User: The target is a LytTR-type helix-turn-helix domain protein from Hymenobacter, possibly just one domain of it, and the binder is a nanobody.

Target sequence: MRLAEVWLFEISGSYTQIYFDQHRPLIPRTLQHLEQRLDGRVFFRANRQQIINLNWVESIEPWFSNTLKIRLRGGPEVEVSRQQSGRFRELLSL

Starting nanobody: QVQLQESGGGLVQPGGSLRLSCAASGTTLSDNLVGWYRQAPGKERELVASIFPRGATIYAESVEGRFTISRDNVKNTLYLQMNSLKPEDTAMYYCRDFSTESWGQGTQVTVSS

Backbone model:
Amino acid sequence: MRLAEVWLFEISGSYTQIYFDQHRPLIPRTLQHLEQRLDGRVFFRANRQQIINLNWVESIEPWFSNTLKIRLRGGPEVEVSRQQSGRFRELLSL
Amino acid sequence: QVQLQESGGGLVQPGGSLRLSCAASGTTLSDNLVGWYRQAPGKERELVASIFPRGATIYAESVEGRFTISRDNVKNTLYLQMNSLKPEDTAMYYCRDFSTESWGQGTQVTVSS
Repeated sequence: MRLAEVWLFEISGSYTQIYFDQHRPLIPRTLQHLEQRLDGRVFFRANRQQIINLNWVESIEPWFSNTLKIRLRGGPEVEVSRQQSGRFRELLSL
Repeated sequence: QVQLQESGGGLVQPGGSLRLSCAASGTTLSDNLVGWYRQAPGKERELVASIFPRGATIYAESVEGRFTISRDNVKNTLYLQMNSLKPEDTAMYYCRDFSTESWGQGTQVTVSS
């Protein structure tokens, strides 16, 4: 499994579900742990439940309450929380 | 070695249009998060527009509806179409490849009557 092929990490009970190709393996790692180890130029914490791969983002649009709605390749929609929407814009800033 | 070279800047009247180009070598722009930034005299560099590898775009509020970011994957070139230009758009415009943390040298856009 290459990290570049992963498009989503998502909380699933006590585990984190990895999304790549048609595979959905579970790992015993928190999103906080993953966020500290993953390349922050590529992987972004969208909300409390999800980390997305920015290379798989197909569309971005404004959503309720100063949030963003992001569509990933393959159809999943991910809401970027209000707090993380500010950080998303800062990621793109100097 | 990544190189980014901007062109297409110049002097234009308010309401006019320009198209900026950023030619890249040493990287494949379609694989990367890339964008345009600008810096006016005495101000901090700010994001103008970005395009993601899968084609999603984001724009600064001040340019939305007037500017369009695009790319040509065959020429490995990033574009910024700037319409309805205003004096406040006057700045040095830079191409950035966020994925490689690379910057171009800039092209000057001056909007003045």

Where does the nanobody sit?

Model: It covers a site built from the target's helical Leu54 to Trp56 and Phe88 to Ser93, the strand from Glu58 to Ile60, and loop residues such as Arg41 and Val57. Its CDRs and part of its framework make the contacts. Numbering runs sequentially along each chain, without an antibody scheme. All structures and binding outcomes here are computed predictions, not measurements.

User: The first trial is S99E. Rate it as positive, negative or null for affinity.

Model: Negative, the prediction says. In CDR3, Ser99 makes a backbone hydrogen bond to target Arg41, while the glutamate variant cannot be placed reliably. An acid might be expected to suit a nearby arginine, so the contacts don't explain the loss. The starting design remains the incumbent, the best so far.

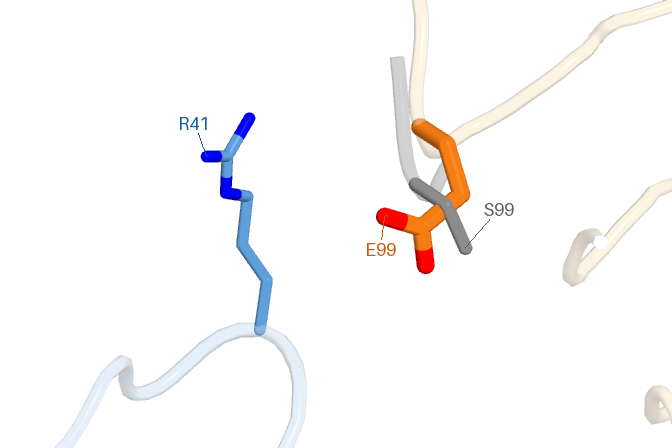
S99E beside target Arg41, with the old side chain in gray, the new one in orange and target residues in blue. Each close-up shows one of several predicted models, with close polar atoms joined by dashes; the discussion ignores those that don't recur across predictions.

User: Is I58F an upgrade over the incumbent?

Model: Yes, it's a predicted upgrade. Ile58 in CDR2 rests against target Phe88, whereas phenylalanine reaches Ile60, Leu68, Phe88, Arg89 and Leu92. The broader ring probably fills this mostly hydrophobic patch better. Elsewhere, binder Arg96 gains a hydrogen bond to the target's Ser93 backbone, while binder Arg54 and Ala56 lose touch with target Arg73 and Ile60, respectively. The I58F variant becomes the incumbent.

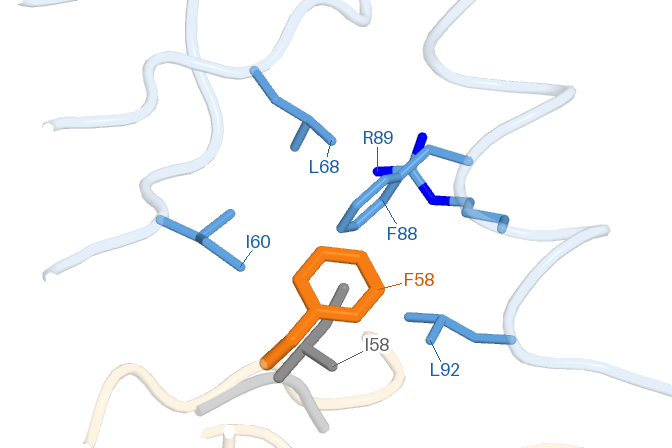
I58F with target Ile60, Leu68, Phe88, Arg89 and Leu92.

User: Is the F52I variant a weaker or stronger partner?

Model: Much weaker, as modelled. Phe52 in CDR2 lies against target Leu54, Ile60 and Phe88, and with isoleucine no dependable complex emerges. Both side chains are hydrophobic, so the ring's size and flat shape probably matter. Phe52 stays.

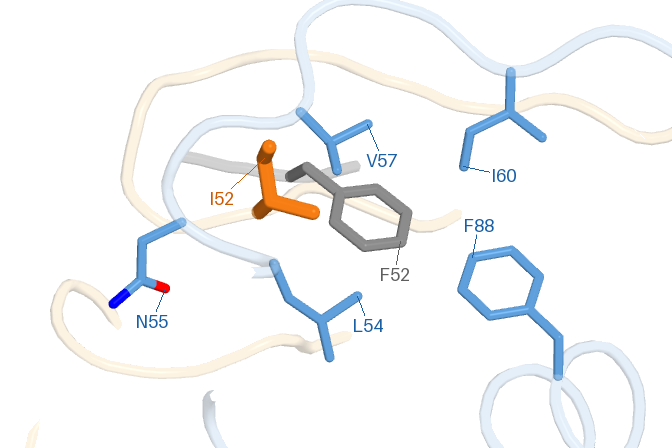
F52I with target Leu54, Asn55, Val57, Ile60 and Phe88.

User: Would S50R be expected to raise or lower binding?

Model: Lower it sharply, most likely. Ser50 in CDR2 just grazes target Leu92, and the arginine variant's placement is uncertain. There may be too little room for a long side chain, and a leucine offers its charge no partner. The incumbent stands.

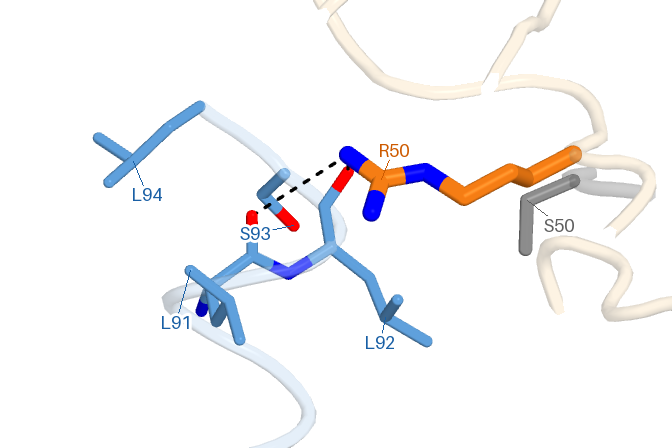
S50R near target Leu91, Leu92, Ser93 and Leu94.

User: Would you keep or drop F52Y+R54G+G55T+R96Y?

Model: Drop it; predicted binding suffers badly. In the incumbent, Phe52 occupies its hydrophobic patch, Arg54 lies along target Asn55, Trp56 and Glu58, Gly55 brushes target Glu58, and Arg96 in CDR3 bonds to the target's Ser93 backbone. The variant has no trustworthy pose. Tyrosine's hydroxyl might sit poorly in the nonpolar surroundings of position 52, but no single replacement can be blamed.

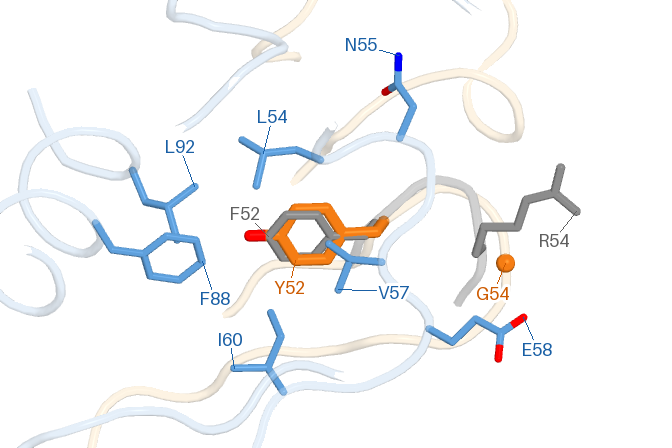
F52Y and R54G, laid onto the earlier design's pose, near target Leu54, Asn55, Glu58, Ile60 and Phe88.

User: Explain whether L33G gains or loses affinity.

Model: It loses a great deal of predicted affinity. Leu33 in CDR1 only skims target Leu92, yet with glycine the model finds no convincing arrangement. So light a contact hardly explains the result. Perhaps the side chain also supports the binder's own loops, which glycine would leave more flexible. The incumbent keeps Leu33.

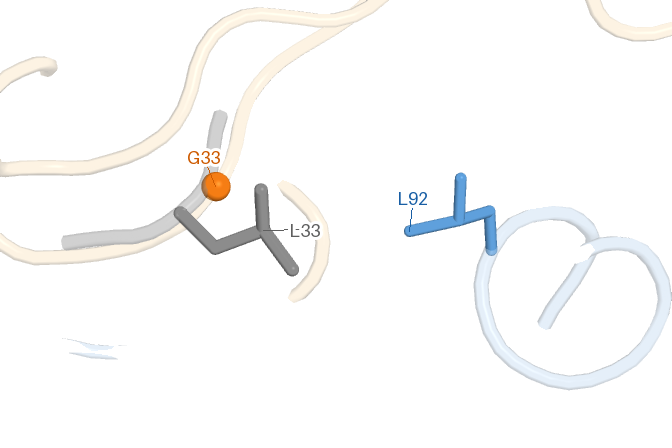
L33G beside target Leu92.

User: How does F52D+F58W+F98L+S99I rate for affinity?

Model: Strongly negative in the prediction, so none of it carries forward. Binder Phe52 and Phe58 both press on target Ile60 and Phe88, while Phe98 and Ser99 in CDR3 lightly touch target Arg41. The variant's contacts cannot be assigned. Burying aspartate among hydrophobic residues is usually costly, and tryptophan may be too bulky, but these effects are not separated from the CDR3 replacements.

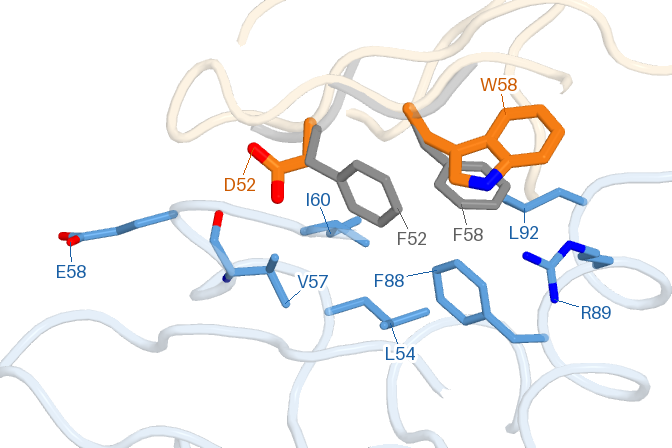
F58W and F52D, laid onto the earlier design's pose, near target Leu54, Ile60, Phe88, Arg89 and Leu92.

User: Is S50L an upgrade?

Model: No, it's a large predicted downgrade. Serine's light contact with target Leu92 gives way to a complex too uncertain to read. Leucine suits that neighbor chemically, yet it fares as poorly as arginine, which suggests that space is the constraint. Ser50 stays.

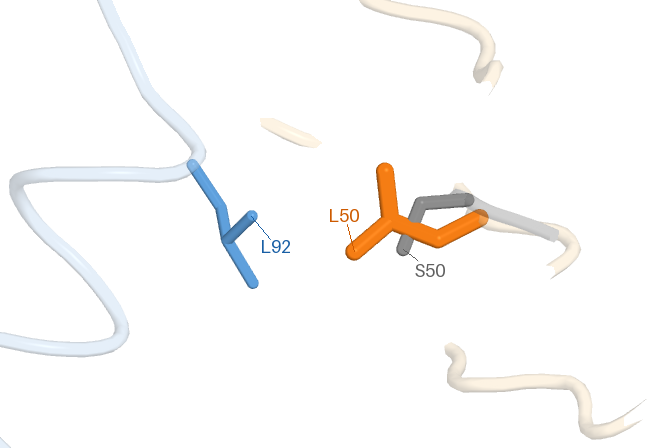
S50L beside target Leu92.

User: Does F58L make a weaker or stronger partner?

Model: Weaker, it appears from the model. Binder Phe58 spans the target from Ile60 and Leu68 across to Phe88, Arg89 and Leu92, and the leucine variant settles into no clear pose. With isoleucine also behind phenylalanine here, a smaller aliphatic side chain seems to cover the patch less well. The incumbent holds.

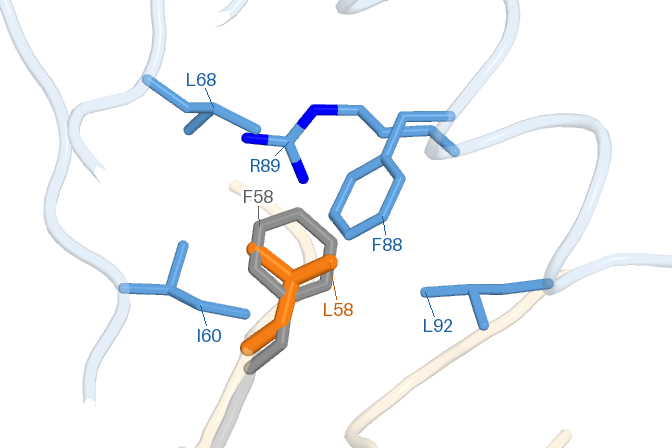
F58L with target Ile60, Leu68, Phe88, Arg89 and Leu92.

User: Would T57Y raise or lower binding?

Model: It is expected to lower it. Thr57 in CDR2 has only glancing contact with target Ile60, and the tyrosine variant cannot be positioned with confidence. The contacts offer no clear reason, though threonine's branched side chain may help hold the local strand shape. Thr57 is retained.

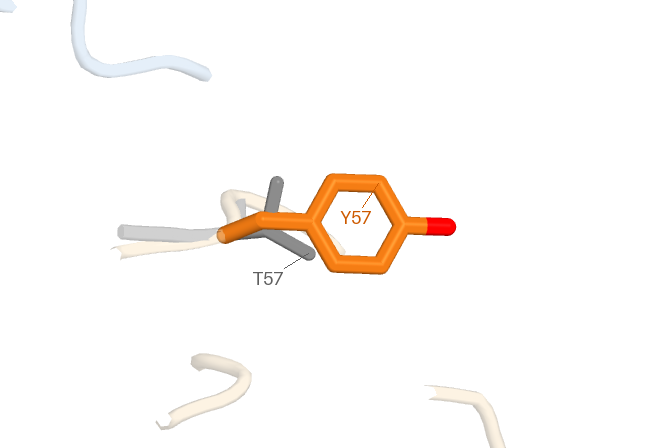
T57Y, with no target residue close enough to be drawn.

User: Keep or drop F52P+T57P+F58L+F98M?

Model: Drop it; modelled binding falls steeply, and the pose is unresolved. It removes both CDR2 rings from target Ile60 and Phe88, and alters the light contacts of binder Thr57 with target Ile60 and binder Phe98 with target Arg41 and Leu91. The prolines could also distort the CDR2 backbone. F58L is already unfavorable alone, but each replacement's share here is unknown.

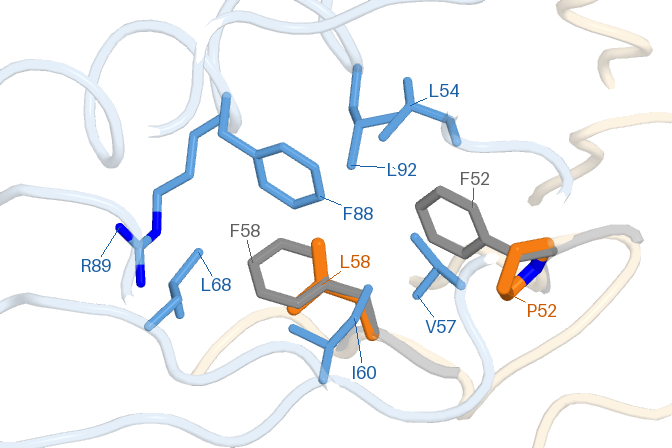
F58L and F52P, laid onto the earlier design's pose, near target Leu54, Ile60, Leu68, Phe88 and Leu92.

User: Does F98L gain or lose affinity?

Model: It gains predicted affinity. Binder Phe98 is only loosely in touch with target Arg41 and Leu91, whereas leucine nestles against target Leu92, perhaps because a smaller hydrophobic side chain fits more closely. Binder Ala56 regains target Ile60, and binder Arg96 shifts its hydrogen bond from the target's Ser93 backbone to that of Leu94. Binder Arg45 and Trp103 lose contact with that leucine. This variant is the new incumbent, even though F98L also belongs to an earlier losing combination.

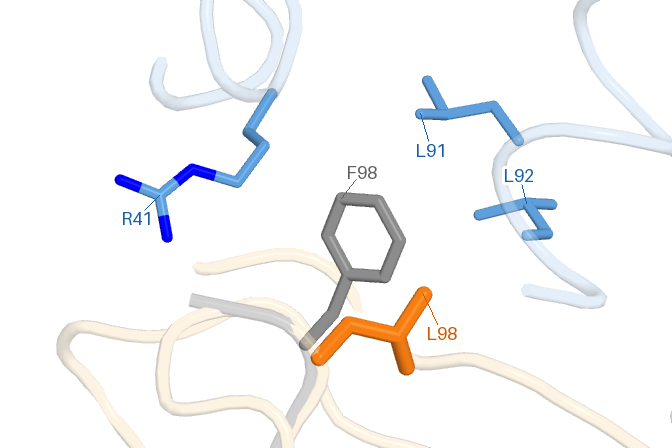
F98L with target Arg41, Leu91 and Leu92.

User: Rate L33I+R54A+A56G+S99E for affinity.

Model: Strongly positive, by prediction, and all four replacements enter the incumbent. Binder position 33 moves from target Leu92 to Leu54. Arg54 has a salt bridge to target Glu58 and touches Asn55 and Trp56, while alanine keeps only Trp56. Ala56 leans on target Val57 through Ile60, while glycine hydrogen-bonds backbone to backbone with Val57 and Glu58. Binder Phe52 also picks up target Val57, and Glu99 merely grazes target Arg41 and Val42.

Losing the methyl at position 56 may let the backbones approach more closely, though the gain belongs to the whole set. S99E is unfavorable alone in the starting design, so it may be a passenger or depend on its new context.

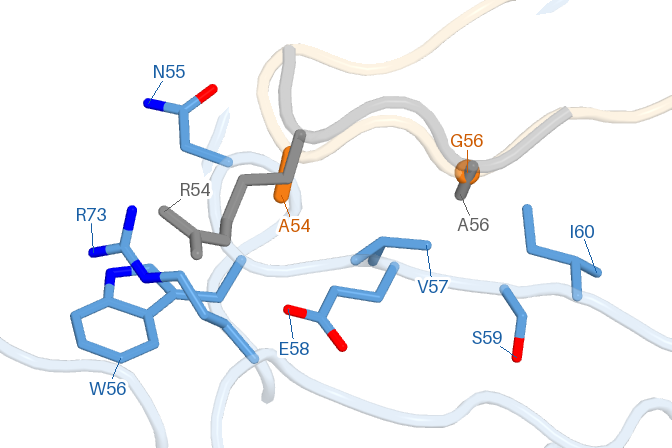
R54A and A56G with target Asn55 through Ile60 and Arg73.

User: Is I33F+T57I+R96V+E99Y an upgrade?

Model: No, the model makes it a large downgrade. Binder positions 33, 57 and 96 keep their respective target partners, Leu54, Ile60 and Leu94. Tyr99 has no steady contact in place of glutamate's faint ones, and framework Tyr37 no longer rests on target Ser93. These small shifts don't explain so large a loss, but the more hydrophobic side chains find no new partners. The incumbent is unchanged.

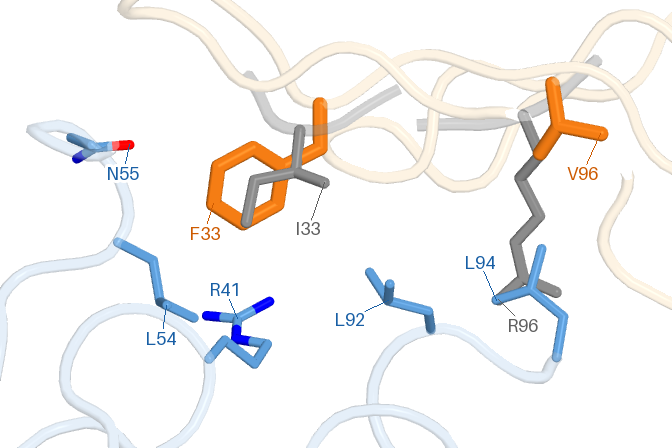
I33F and R96V near target Arg41, Leu54, Asn55, Leu92 and Leu94.

User: Is I33V+F52L+A54L+L98R a weaker or stronger partner?

Model: Far weaker, as computed, so it is set aside. Binder Val33 leaves target Leu54 and only brushes Leu92. Leu52 keeps target Leu54, Val57 and Ile60 but loses the ring's contacts with Phe88 and Leu92. Binder Gly56 loses its bond to target Val57, and binder Arg96 leaves target Leu94.

There are additions too. Binder Leu54 extends beyond target Trp56 to Asn55, Glu58 and Arg73. Arg98 keeps target Leu94 and adds hydrogen bonds to Arg41 and Leu91, and binder Tyr37 bonds to the target's Ser93 backbone. These gains may not repay a looser hydrophobic center, though no replacement is isolated.

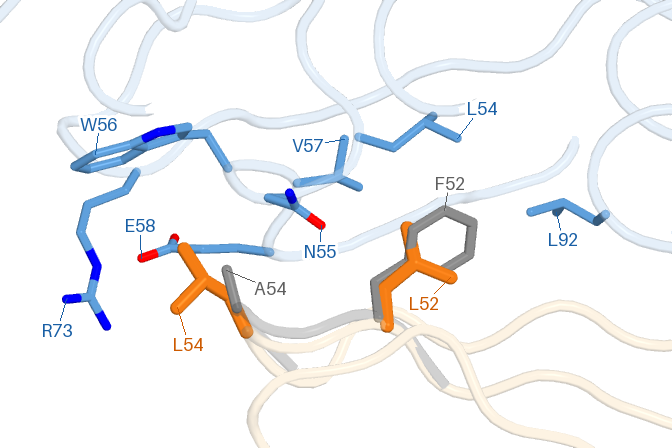
F52L and A54L near target Leu54 through Glu58, Arg73 and Leu92.

User: Would F52L+A54R+G56S+F58R raise or lower binding?

Model: Lower it greatly, the model suggests, and no credible pose remains. The set removes both binder rings from the hydrophobic patch, enlarges Ala54 beside target Trp56, and adds a side chain where Gly56 meets the target's backbone. Arginine at position 58 would also bring a positive charge near target Arg89. Any of these could contribute, and the incumbent stays.

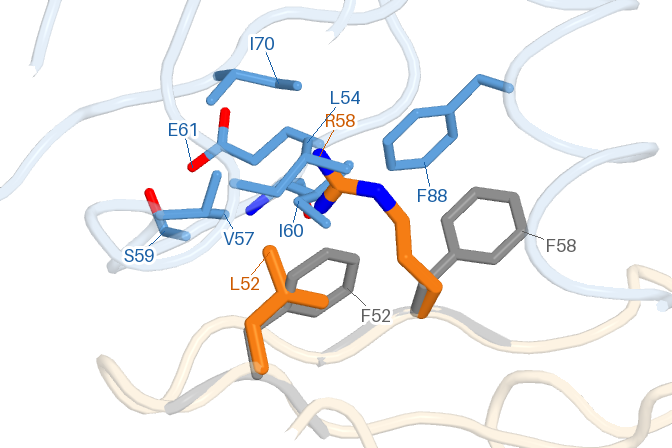
F58R and F52L, laid onto the earlier design's pose, near target Leu54, Val57, Ile60 and Phe88.

User: Which design is best overall?

Model: The one carrying L33I+R54A+A56G+I58F+F98L+S99E. Its predicted binding is far better than the starting design's, and its interface is modelled with confidence.

Final sequence: QVQLQESGGGLVQPGGSLRLSCAASGTTLSDNIVGWYRQAPGKERELVASIFPAGGTFYAESVEGRFTISRDNVKNTLYLQMNSLKPEDTAMYYCRDLETESWGQGTQVTVSS

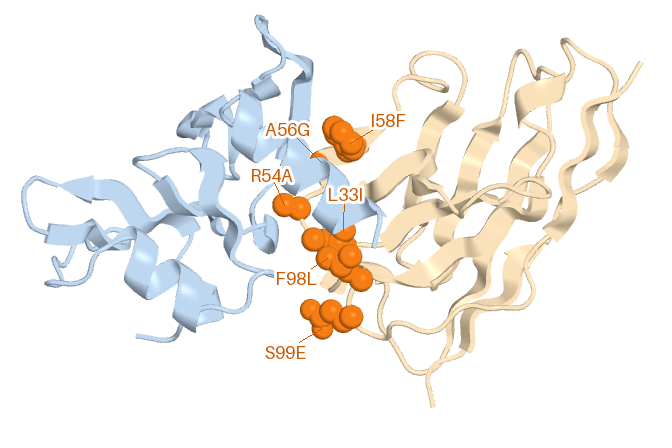
The whole final complex, with the target in pale blue, the binder in pale orange and side chains that differ from the start as orange spheres.

User: What does this target want from a binder?

Model: The predictions favor phenylalanines at binder positions 52 and 58, both against target Ile60, Phe88 and Leu92. The first also reaches target Leu54 and Val57, and the second Leu68 and Arg89. Around them, they favor small Ser50 beside target Leu92, Thr57 in CDR2, and leucine at 98 by the target's Leu92 and Leu94. Framework Tyr37, Leu47 and Trp103, along with Arg96, also hold that end of the target, though none is tested alone.

Ile33 against target Leu54, Ala54 against Trp56, and Gly56 bonding to the Val57 and Glu58 backbone are supported only as a group with Glu99, whose own value is doubtful. The predictions argue against swapping either ring for an aliphatic side chain, enlarging position 50, putting tyrosine at 57 or stripping position 33 to glycine. Charged residues or proline in place of the rings also look unpromising, though that evidence comes only from combined replacements.